# Fitting a nanobody loop to a strand and its neighboring helices

An exposed β-strand offers backbone hydrogen bonds that almost any extended peptide could make. The chemical problem is to pair with it while also fitting side chains to the surfaces around it. Here the strand lies beside helices in a Hyphomicrobiales protein annotated as thymidylate synthase, and the binder is a nanobody. All structures and outcomes are computed rather than measured, so every effect on binding is a prediction.

Target: MDWNPSDHDRVVATGEAVACEFGAGLALLHLKSNVYYSLNGVGAFIWEQIQEPRSILDIRSAVLARYNVDAERCKADVEGLLKGLTEAGLARLHREELV

Starting nanobody: QVQLVESGGGLVQAGGSLRLSCAASGNINKIYSMGWYRQTPGSQRELVATIRNYNGNFAGNTNYVDSVKGRFTISGDNAKNTVYLQMSSLKPEDTAVYYCNLLDELTGGGLSKVYWGQGTQVTVSS

Computed backbone of the complex, before any changes:
């Protein structure tokens, strides 16, 4: 399946990882695979946003409100991170139905 | 898969030197960083040193735990995907299993996959 979310699609952590502090970010252990991942500080902030279902638009807005970053770069980085988390089994994408 | 192989450990007298090597191989996407950690029985792994990689170059953005500053130096060889830990003025408290790690960047948004080596024993006798 192609990764092609819309701004209104929601993302949520799967609950299949244990997180702990790791430098300025987080280390994540995916329990079923025993694979370790790391998130930098902005990545850890995004991880906190998706502990409950959150739209991609809302995640991006939260990053822009918290950090002094370029909006185009923010969009690319947020979407890249969410894609990576979903592919790793750490998050799940819920597509919104359209009318 | 990414594999990390540490070498260069051994027995050395206090005040001596060792050079650890860690060679990375396999399907590496983009190295974010490599580093050295150490562990004694019954303790958590402790950071020793890290070095950032920028676009295939180990660029000297390094970090050290205070207890090794001025004695240990981390460096990298881009052509070999290898990092080194030059350890000088070794002390008995440096005795540990030394582990290499590699953070393989999966996305530009700050997600990396973390790989660990199997470790190499360093023993410093007094």
């Amino acid at each position: 399946m192609d990764w092609n979310p819309s701004d209104h699609d929601r993302v949520v952590a799967t609950g299949e990882a244990v997180a702990c502090e790791f430098g300025a970010g987080l280390a994540l252990l995916h329990l079923k695979s025993n694979v370790y991942y790391s998130l930098n500080g902005v990545g850890a902030f995004i991880w906190e946003q998706i502990q409950e279902p959150r739209s991609i638009l809302d995640i991006r807005s939260a990053v822009l409100a918290r950090y002094n970053v370029d909006a185009e770069r923010c969009k690319a980085d947020v979407e890249g991170l969410l894609k990576g988390l979903t592919e790793a089994g750490l998050a799940r994408l819920h597509r919104e139905e359209l009318v | 898969q990414v594999q990390l192989v540490e070498s260069g450990g051994g027995l050395v007298q206090a005040g001596g030197s060792l050079r650890l090597s860690c060679a990375a191989s396999g399907n590496i996407n983009k190295i974010y960083s490599m580093g050295w950690y150490r562990q004694t029985p019954g303790s958590q792994r402790e950071l020793v040193a890290t070095i950032r990689n920028y676009n295939g170059n180990f660029a000297g953005n390094t970090n050290y735990v205070d207890s090794v500053k001025g004695r240990f130096t981390i460096s990298g060889d881009n052509a070999k995907n290898t990092v080194y830990l030059q350890m000088s003025s070794l002390k008995p408290e440096d005795t540990a299993v030394y582990y290499c790690n590699l953070l393989d960047e999966l996305t530009g948004g700050g997600l990396s996959k973390v790989y660990w080596g199997q470790g190499t024993q360093v023993t410093v006798s007094s």

Numbering is sequential along each chain. Residues above 100 belong to the binder, and lower numbers to the target unless stated otherwise. All mutations lie in the binder's CDR3 loop, where G110, S112 and V114 initially form backbone hydrogen bonds with target N40, S38 and Y36, respectively. Each mutant is made from, and compared with, the best design so far, called the incumbent.

## 1. S112L

S112 pairs through its backbone with S38 in the target strand. Leucine here is predicted to be very harmful. No reliable complex emerges, leaving no contacts to explain the loss.

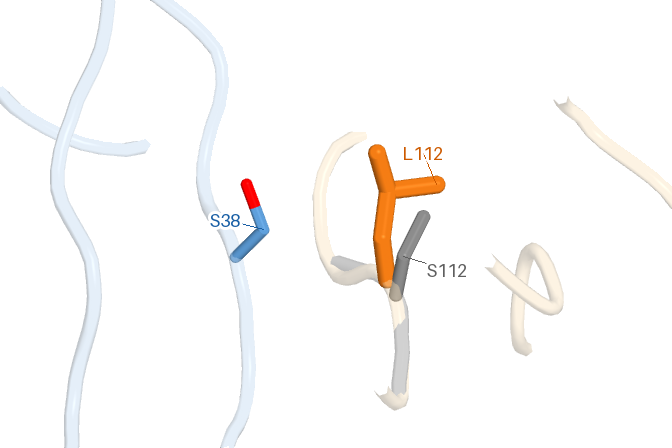
S112L near target S38, with the old side chain gray, the new one orange and target residues blue. Each close-up shows one of several predicted models, with close polar atoms joined by dashes; the discussion ignores those that don't recur across predictions.

## 2. G109Y+S112V

G109 only grazes N40, G43, D77 and L81, while S112 bonds to S38. The pair is predicted to be severely harmful, and its placement is uncertain. Tyrosine may crowd the space around the glycine, but valine could equally be responsible.

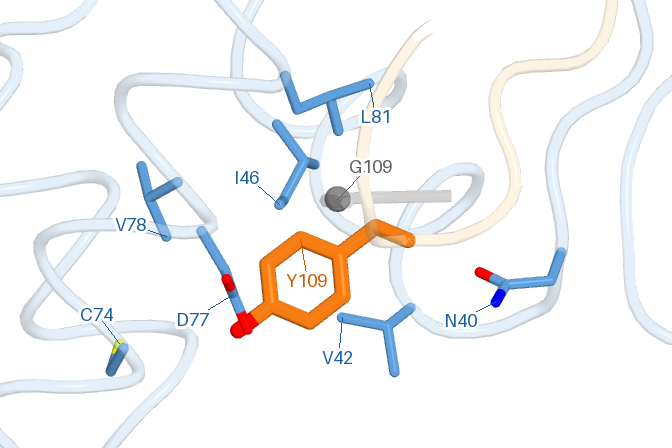
G109Y among target residues including N40, V42, D77 and L81.

## 3. S112Y

An aromatic ring replaces the small serine opposite S38. The prediction is that this is harmless, with no clear gain. Y112 keeps the backbone bond and leans against S38, so size alone is unlikely to explain the leucine result. The starting design remains the incumbent.

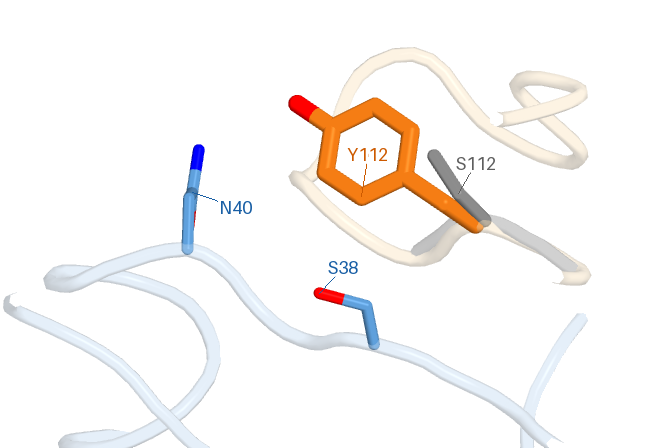
S112Y beside target S38 and N40.

## 4. G110I+K113R

G110 offers only its backbone to N40, and K113 lies against V35 and Y37. Together the mutations are predicted to be helpful, and both are carried forward. I110 retains the backbone bond and adds contact with N40, D77 and L81, while R113 touches V35 alone. Isoleucine plausibly fills space between the target's loop and helix, although its contribution cannot be separated from arginine's.

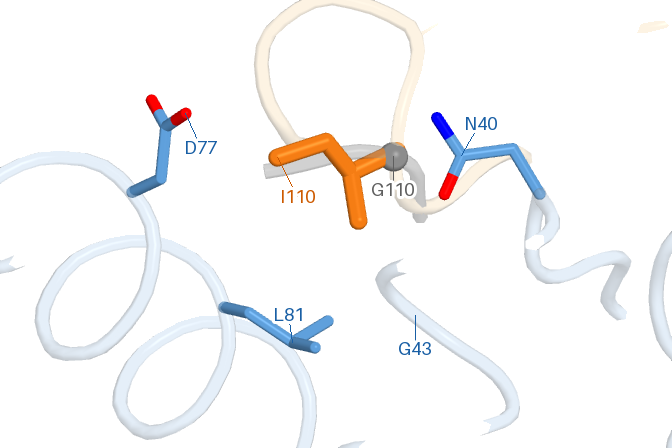
G110I with target N40, G43, D77 and L81.

## 5. S112R

A long, positive side chain replaces the serine paired with S38. This is predicted to be very harmful. The backbone bond survives, but V114 loses contact with S38, and the binder's framework Y37 leaves target F22. Arginine may shift the way the nanobody sits.

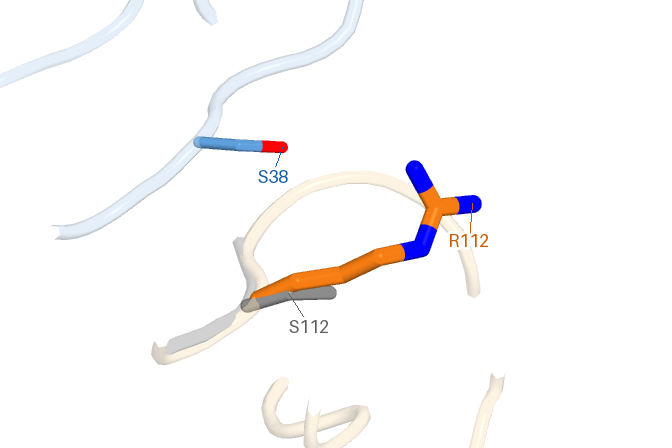
S112R opposite target S38.

## 6. S112T+V114K

S112 pairs with S38, while V114 pairs with Y36 and rests against Y36, Y37 and S38. A strongly harmful effect is predicted, with no dependable binding geometry. Charge may be unwelcome on this partly aromatic surface, but threonine's role is unresolved.

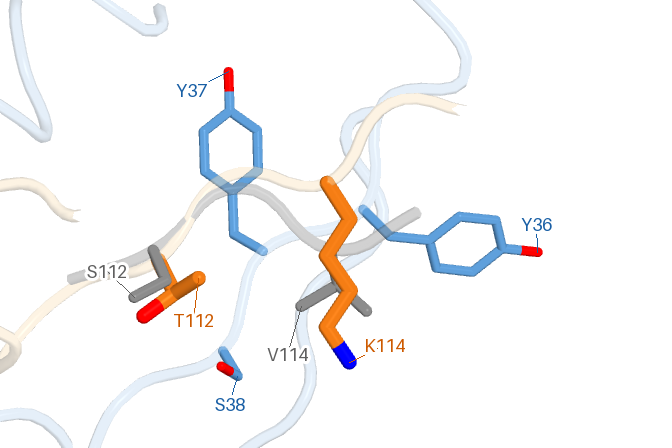
V114K+S112T along target Y36, Y37 and S38.

## 7. S112G+R113K

This mutant removes the side chain opposite S38 and restores lysine where R113 touches V35. It is predicted to be highly harmful and yields no trustworthy complex. Since lysine is compatible with the starting interface, glycine is the likelier cause, perhaps by making the paired segment too flexible.

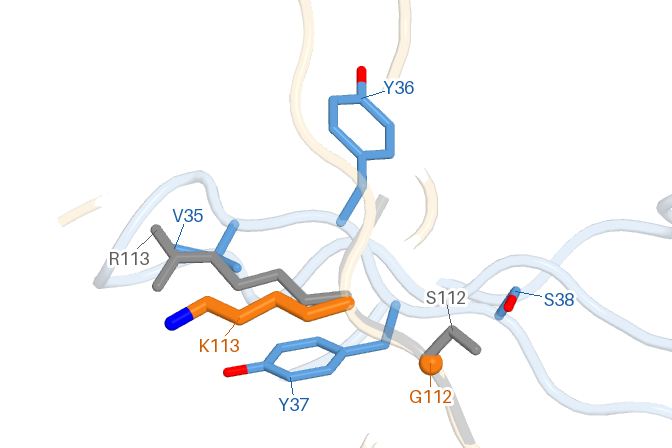
R113K+S112G along target V35, Y36, Y37 and S38.

## 8. S112L

Leucine again replaces the serine bonded to S38, now with I110 and R113 present. The mutation is predicted to be harmful, though less drastically than before. L112 keeps the backbone bond and touches S38, but binder Y37 loses target F22. As with arginine, the cost may lie away from the mutation itself.

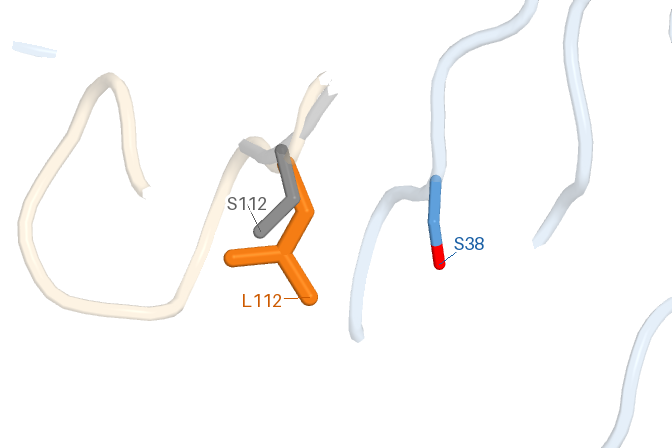
S112L next to target S38.

## 9. L103H+R113N

L103 makes only glancing contact with S38, and R113 lies against V35. These replacements are predicted to be very harmful. The complex cannot be modeled with confidence, so the cause is unclear, although both mutations remove nonpolar surface that might support the loop.

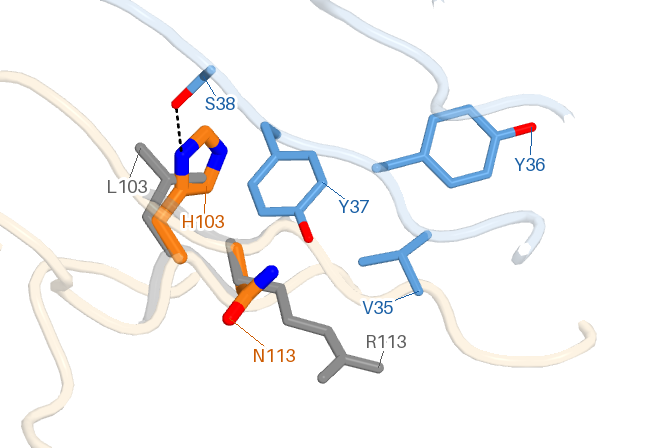
R113N+L103H near target V35, Y36, Y37 and S38.

## 10. I110L

I110 bonds to the N40 backbone and touches N40, D77 and L81. Its isomer is predicted to be harmless, leaving the incumbent in place. L110 preserves these contacts and adds G43, while L103 reaches F22. The site seems to accept either branching pattern, and the extra contacts bring no evident advantage.

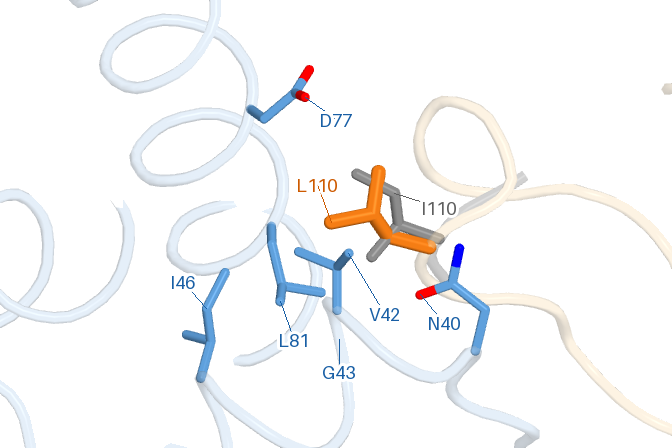
I110L among target residues including N40, G43, D77 and L81.

## 11. L111F+S112N

L111 occupies a hydrophobic pocket formed by strand residues Y37 and L39 and helix residues L81, G84 and L85. Next to it, S112 pairs with S38. The combination is predicted to be helpful and becomes the incumbent.

F111 keeps the leucine's contacts and extends to A88 and L90. N112 adds a hydrogen bond to S38 alongside the backbone pairing. Fuller burial of the pocket and a better polar match could both contribute.

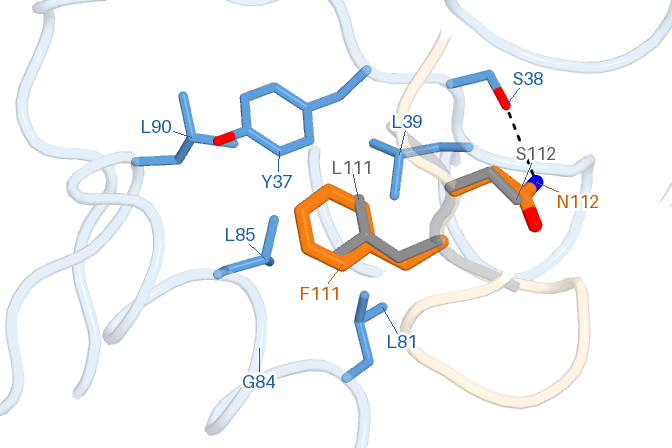
L111F+S112N with target residues including Y37, S38, L39, L85 and L90.

## 12. V114W

V114 pairs with Y36 and touches Y36, Y37 and S38. Tryptophan is predicted to be very harmful here. It keeps the pairing and the Y36 contact and hydrogen-bonds to S38, but no longer rests against Y37 or S38. Elsewhere, N112 loses its added bond to S38, F111 leaves A88, and binder Y37 leaves target F22. The broad, rigid ring probably displaces its neighbors.

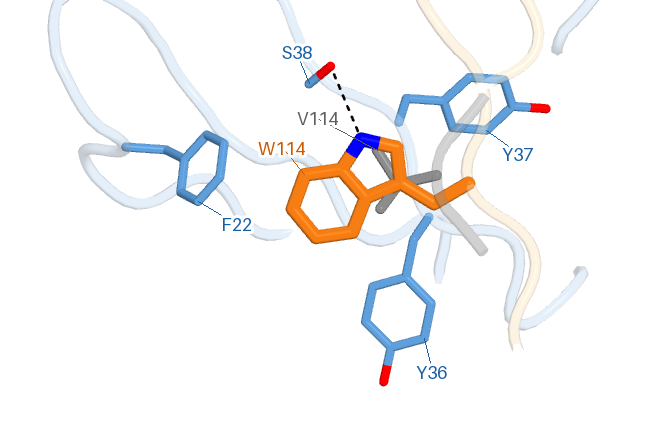
V114W near target F22, Y36, Y37 and S38.

## 13. T107W+I110Y

In the incumbent, T107 hydrogen-bonds to the G80 backbone and touches G80 and L81, while I110 contacts N40, D77 and L81. The predicted effect of the two aromatics is harmful. W107 spreads over A76, D77, G80 and L81 but lacks threonine's bond. Y110 stays paired with N40 and trades its side-chain contacts for V42, while G109 gains a bond to N40. Either ring may cost more than its new contacts return.

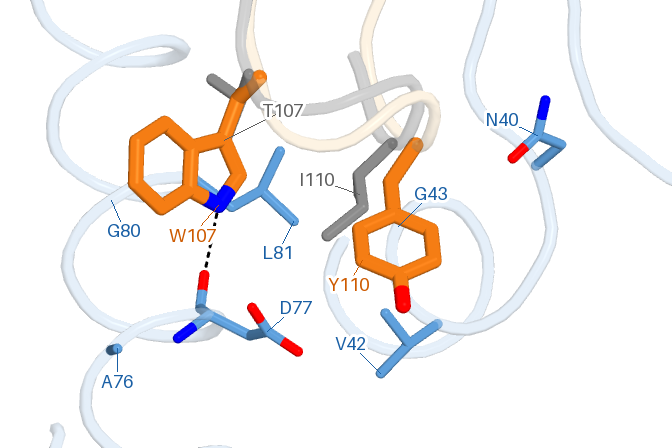
I110Y+T107W among target residues including N40, V42, D77, G80 and L81.

## 14. I110L+F111L

I110 sits between N40 and the helix bearing D77 and L81, and F111 fills the pocket as far as A88 and L90. Leucine at both positions is predicted to be harmful. L110 adds G43, but L111 falls short of A88 and L90. Because I110L alone made little difference earlier, losing the phenyl ring is the probable cause.

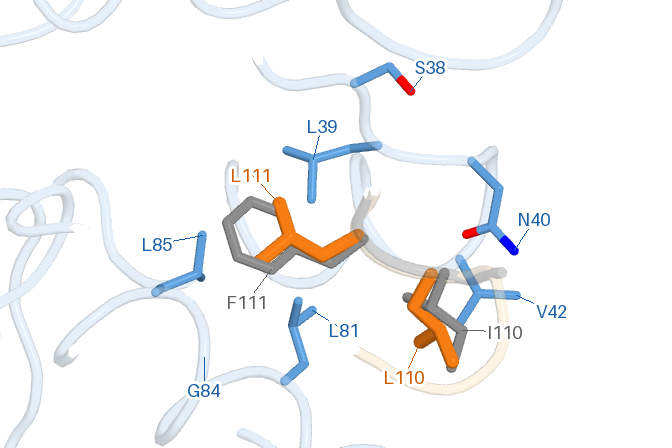
F111L+I110L with target residues including L39, N40, L81, G84 and L85.

## 15. V114M

Methionine replaces the valine lying across Y36, Y37 and S38. This mutation is predicted to be helpful, and it is retained. M114 preserves those contacts and the Y36 pairing while reaching F22 and A27, and framework W116 also meets F22. A flexible, unbranched chain can probably follow a surface that tryptophan fits poorly.

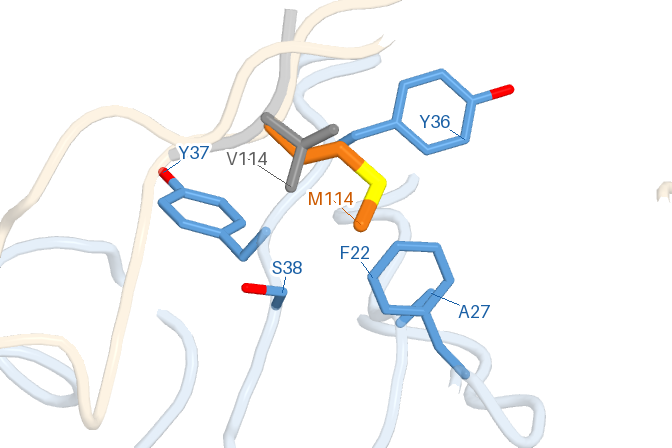
V114M with target F22, A27, Y36, Y37 and S38.

## 16. F111S

F111 touches Y37, L39, L81, G84, L85, A88 and L90. Serine is predicted to be severely harmful, and no credible complex results. A small polar group would leave the hydrophobic pocket largely empty, which suggests that this residue anchors the loop.

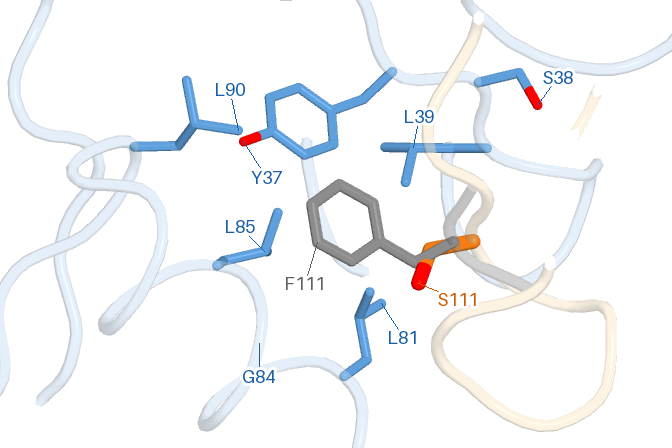
F111S at the target pocket that includes Y37, L39, L81, L85 and L90.

## 17. I110D+F111L

I110 contacts N40, D77 and L81, beside the pocket holding F111. Changing both is predicted to be harmful. D110 keeps the backbone pairing and gains a hydrogen bond to N40, but loses D77 and L81. L111 again misses A88 and L90. Repulsion from D77 is possible, although the smaller pocket residue could account for the result by itself.

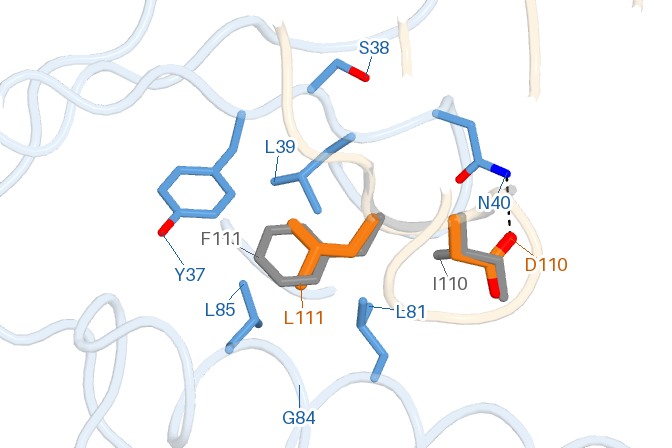
F111L+I110D with target residues including Y37, L39, N40, L81 and L85.

## What this target wants

The best design is mutant 15, which carries G110I+L111F+S112N+K113R+V114M. Its interface is modeled with confidence, and it is predicted to be a large improvement on the start.

Final nanobody: QVQLVESGGGLVQAGGSLRLSCAASGNINKIYSMGWYRQTPGSQRELVATIRNYNGNFAGNTNYVDSVKGRFTISGDNAKNTVYLQMSSLKPEDTAVYYCNLLDELTGGIFNRMYWGQGTQVTVSS

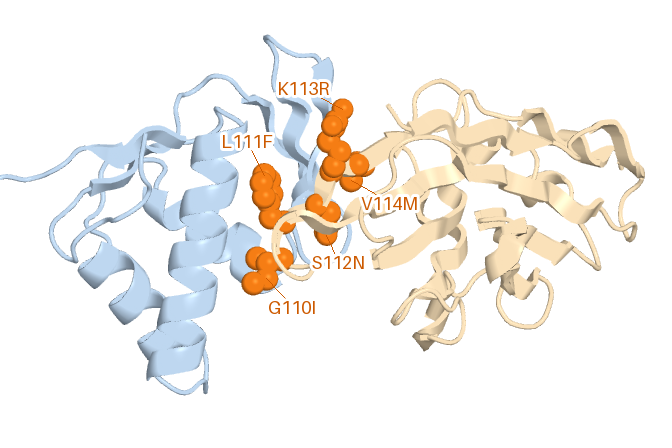
The final complex, with the target pale blue, the binder pale orange and side chains that differ from the start as orange spheres.

The predictions favor a loop whose positions 110, 112 and 114 pair with the backbone of target N40, S38 and Y36. Position 111 needs a large hydrophobic side chain for the pocket between strand and helix, with phenylalanine preferred to leucine. Position 110 suits isoleucine or leucine against L81, and position 114 suits flexible methionine reaching F22 and A27.

At 112, asparagine supplies a polar partner for S38, although it is never tested alone and serine and tyrosine are also tolerated. R113 covers target V35 and Y37 in the final model, with no isolated evidence that it beats lysine. L103, L106 and T107 lend support, as do the binder's framework Y37 and W116 against target F22.

The predictions disfavor serine at 111, leucine or arginine at 112, and tryptophan at 114. Charge at 110 or 114, glycine at 112 and aromatics at 107, 109 or 110 are also suspect, though seen only in double mutants. New contacts appear most useful when they preserve the existing ones.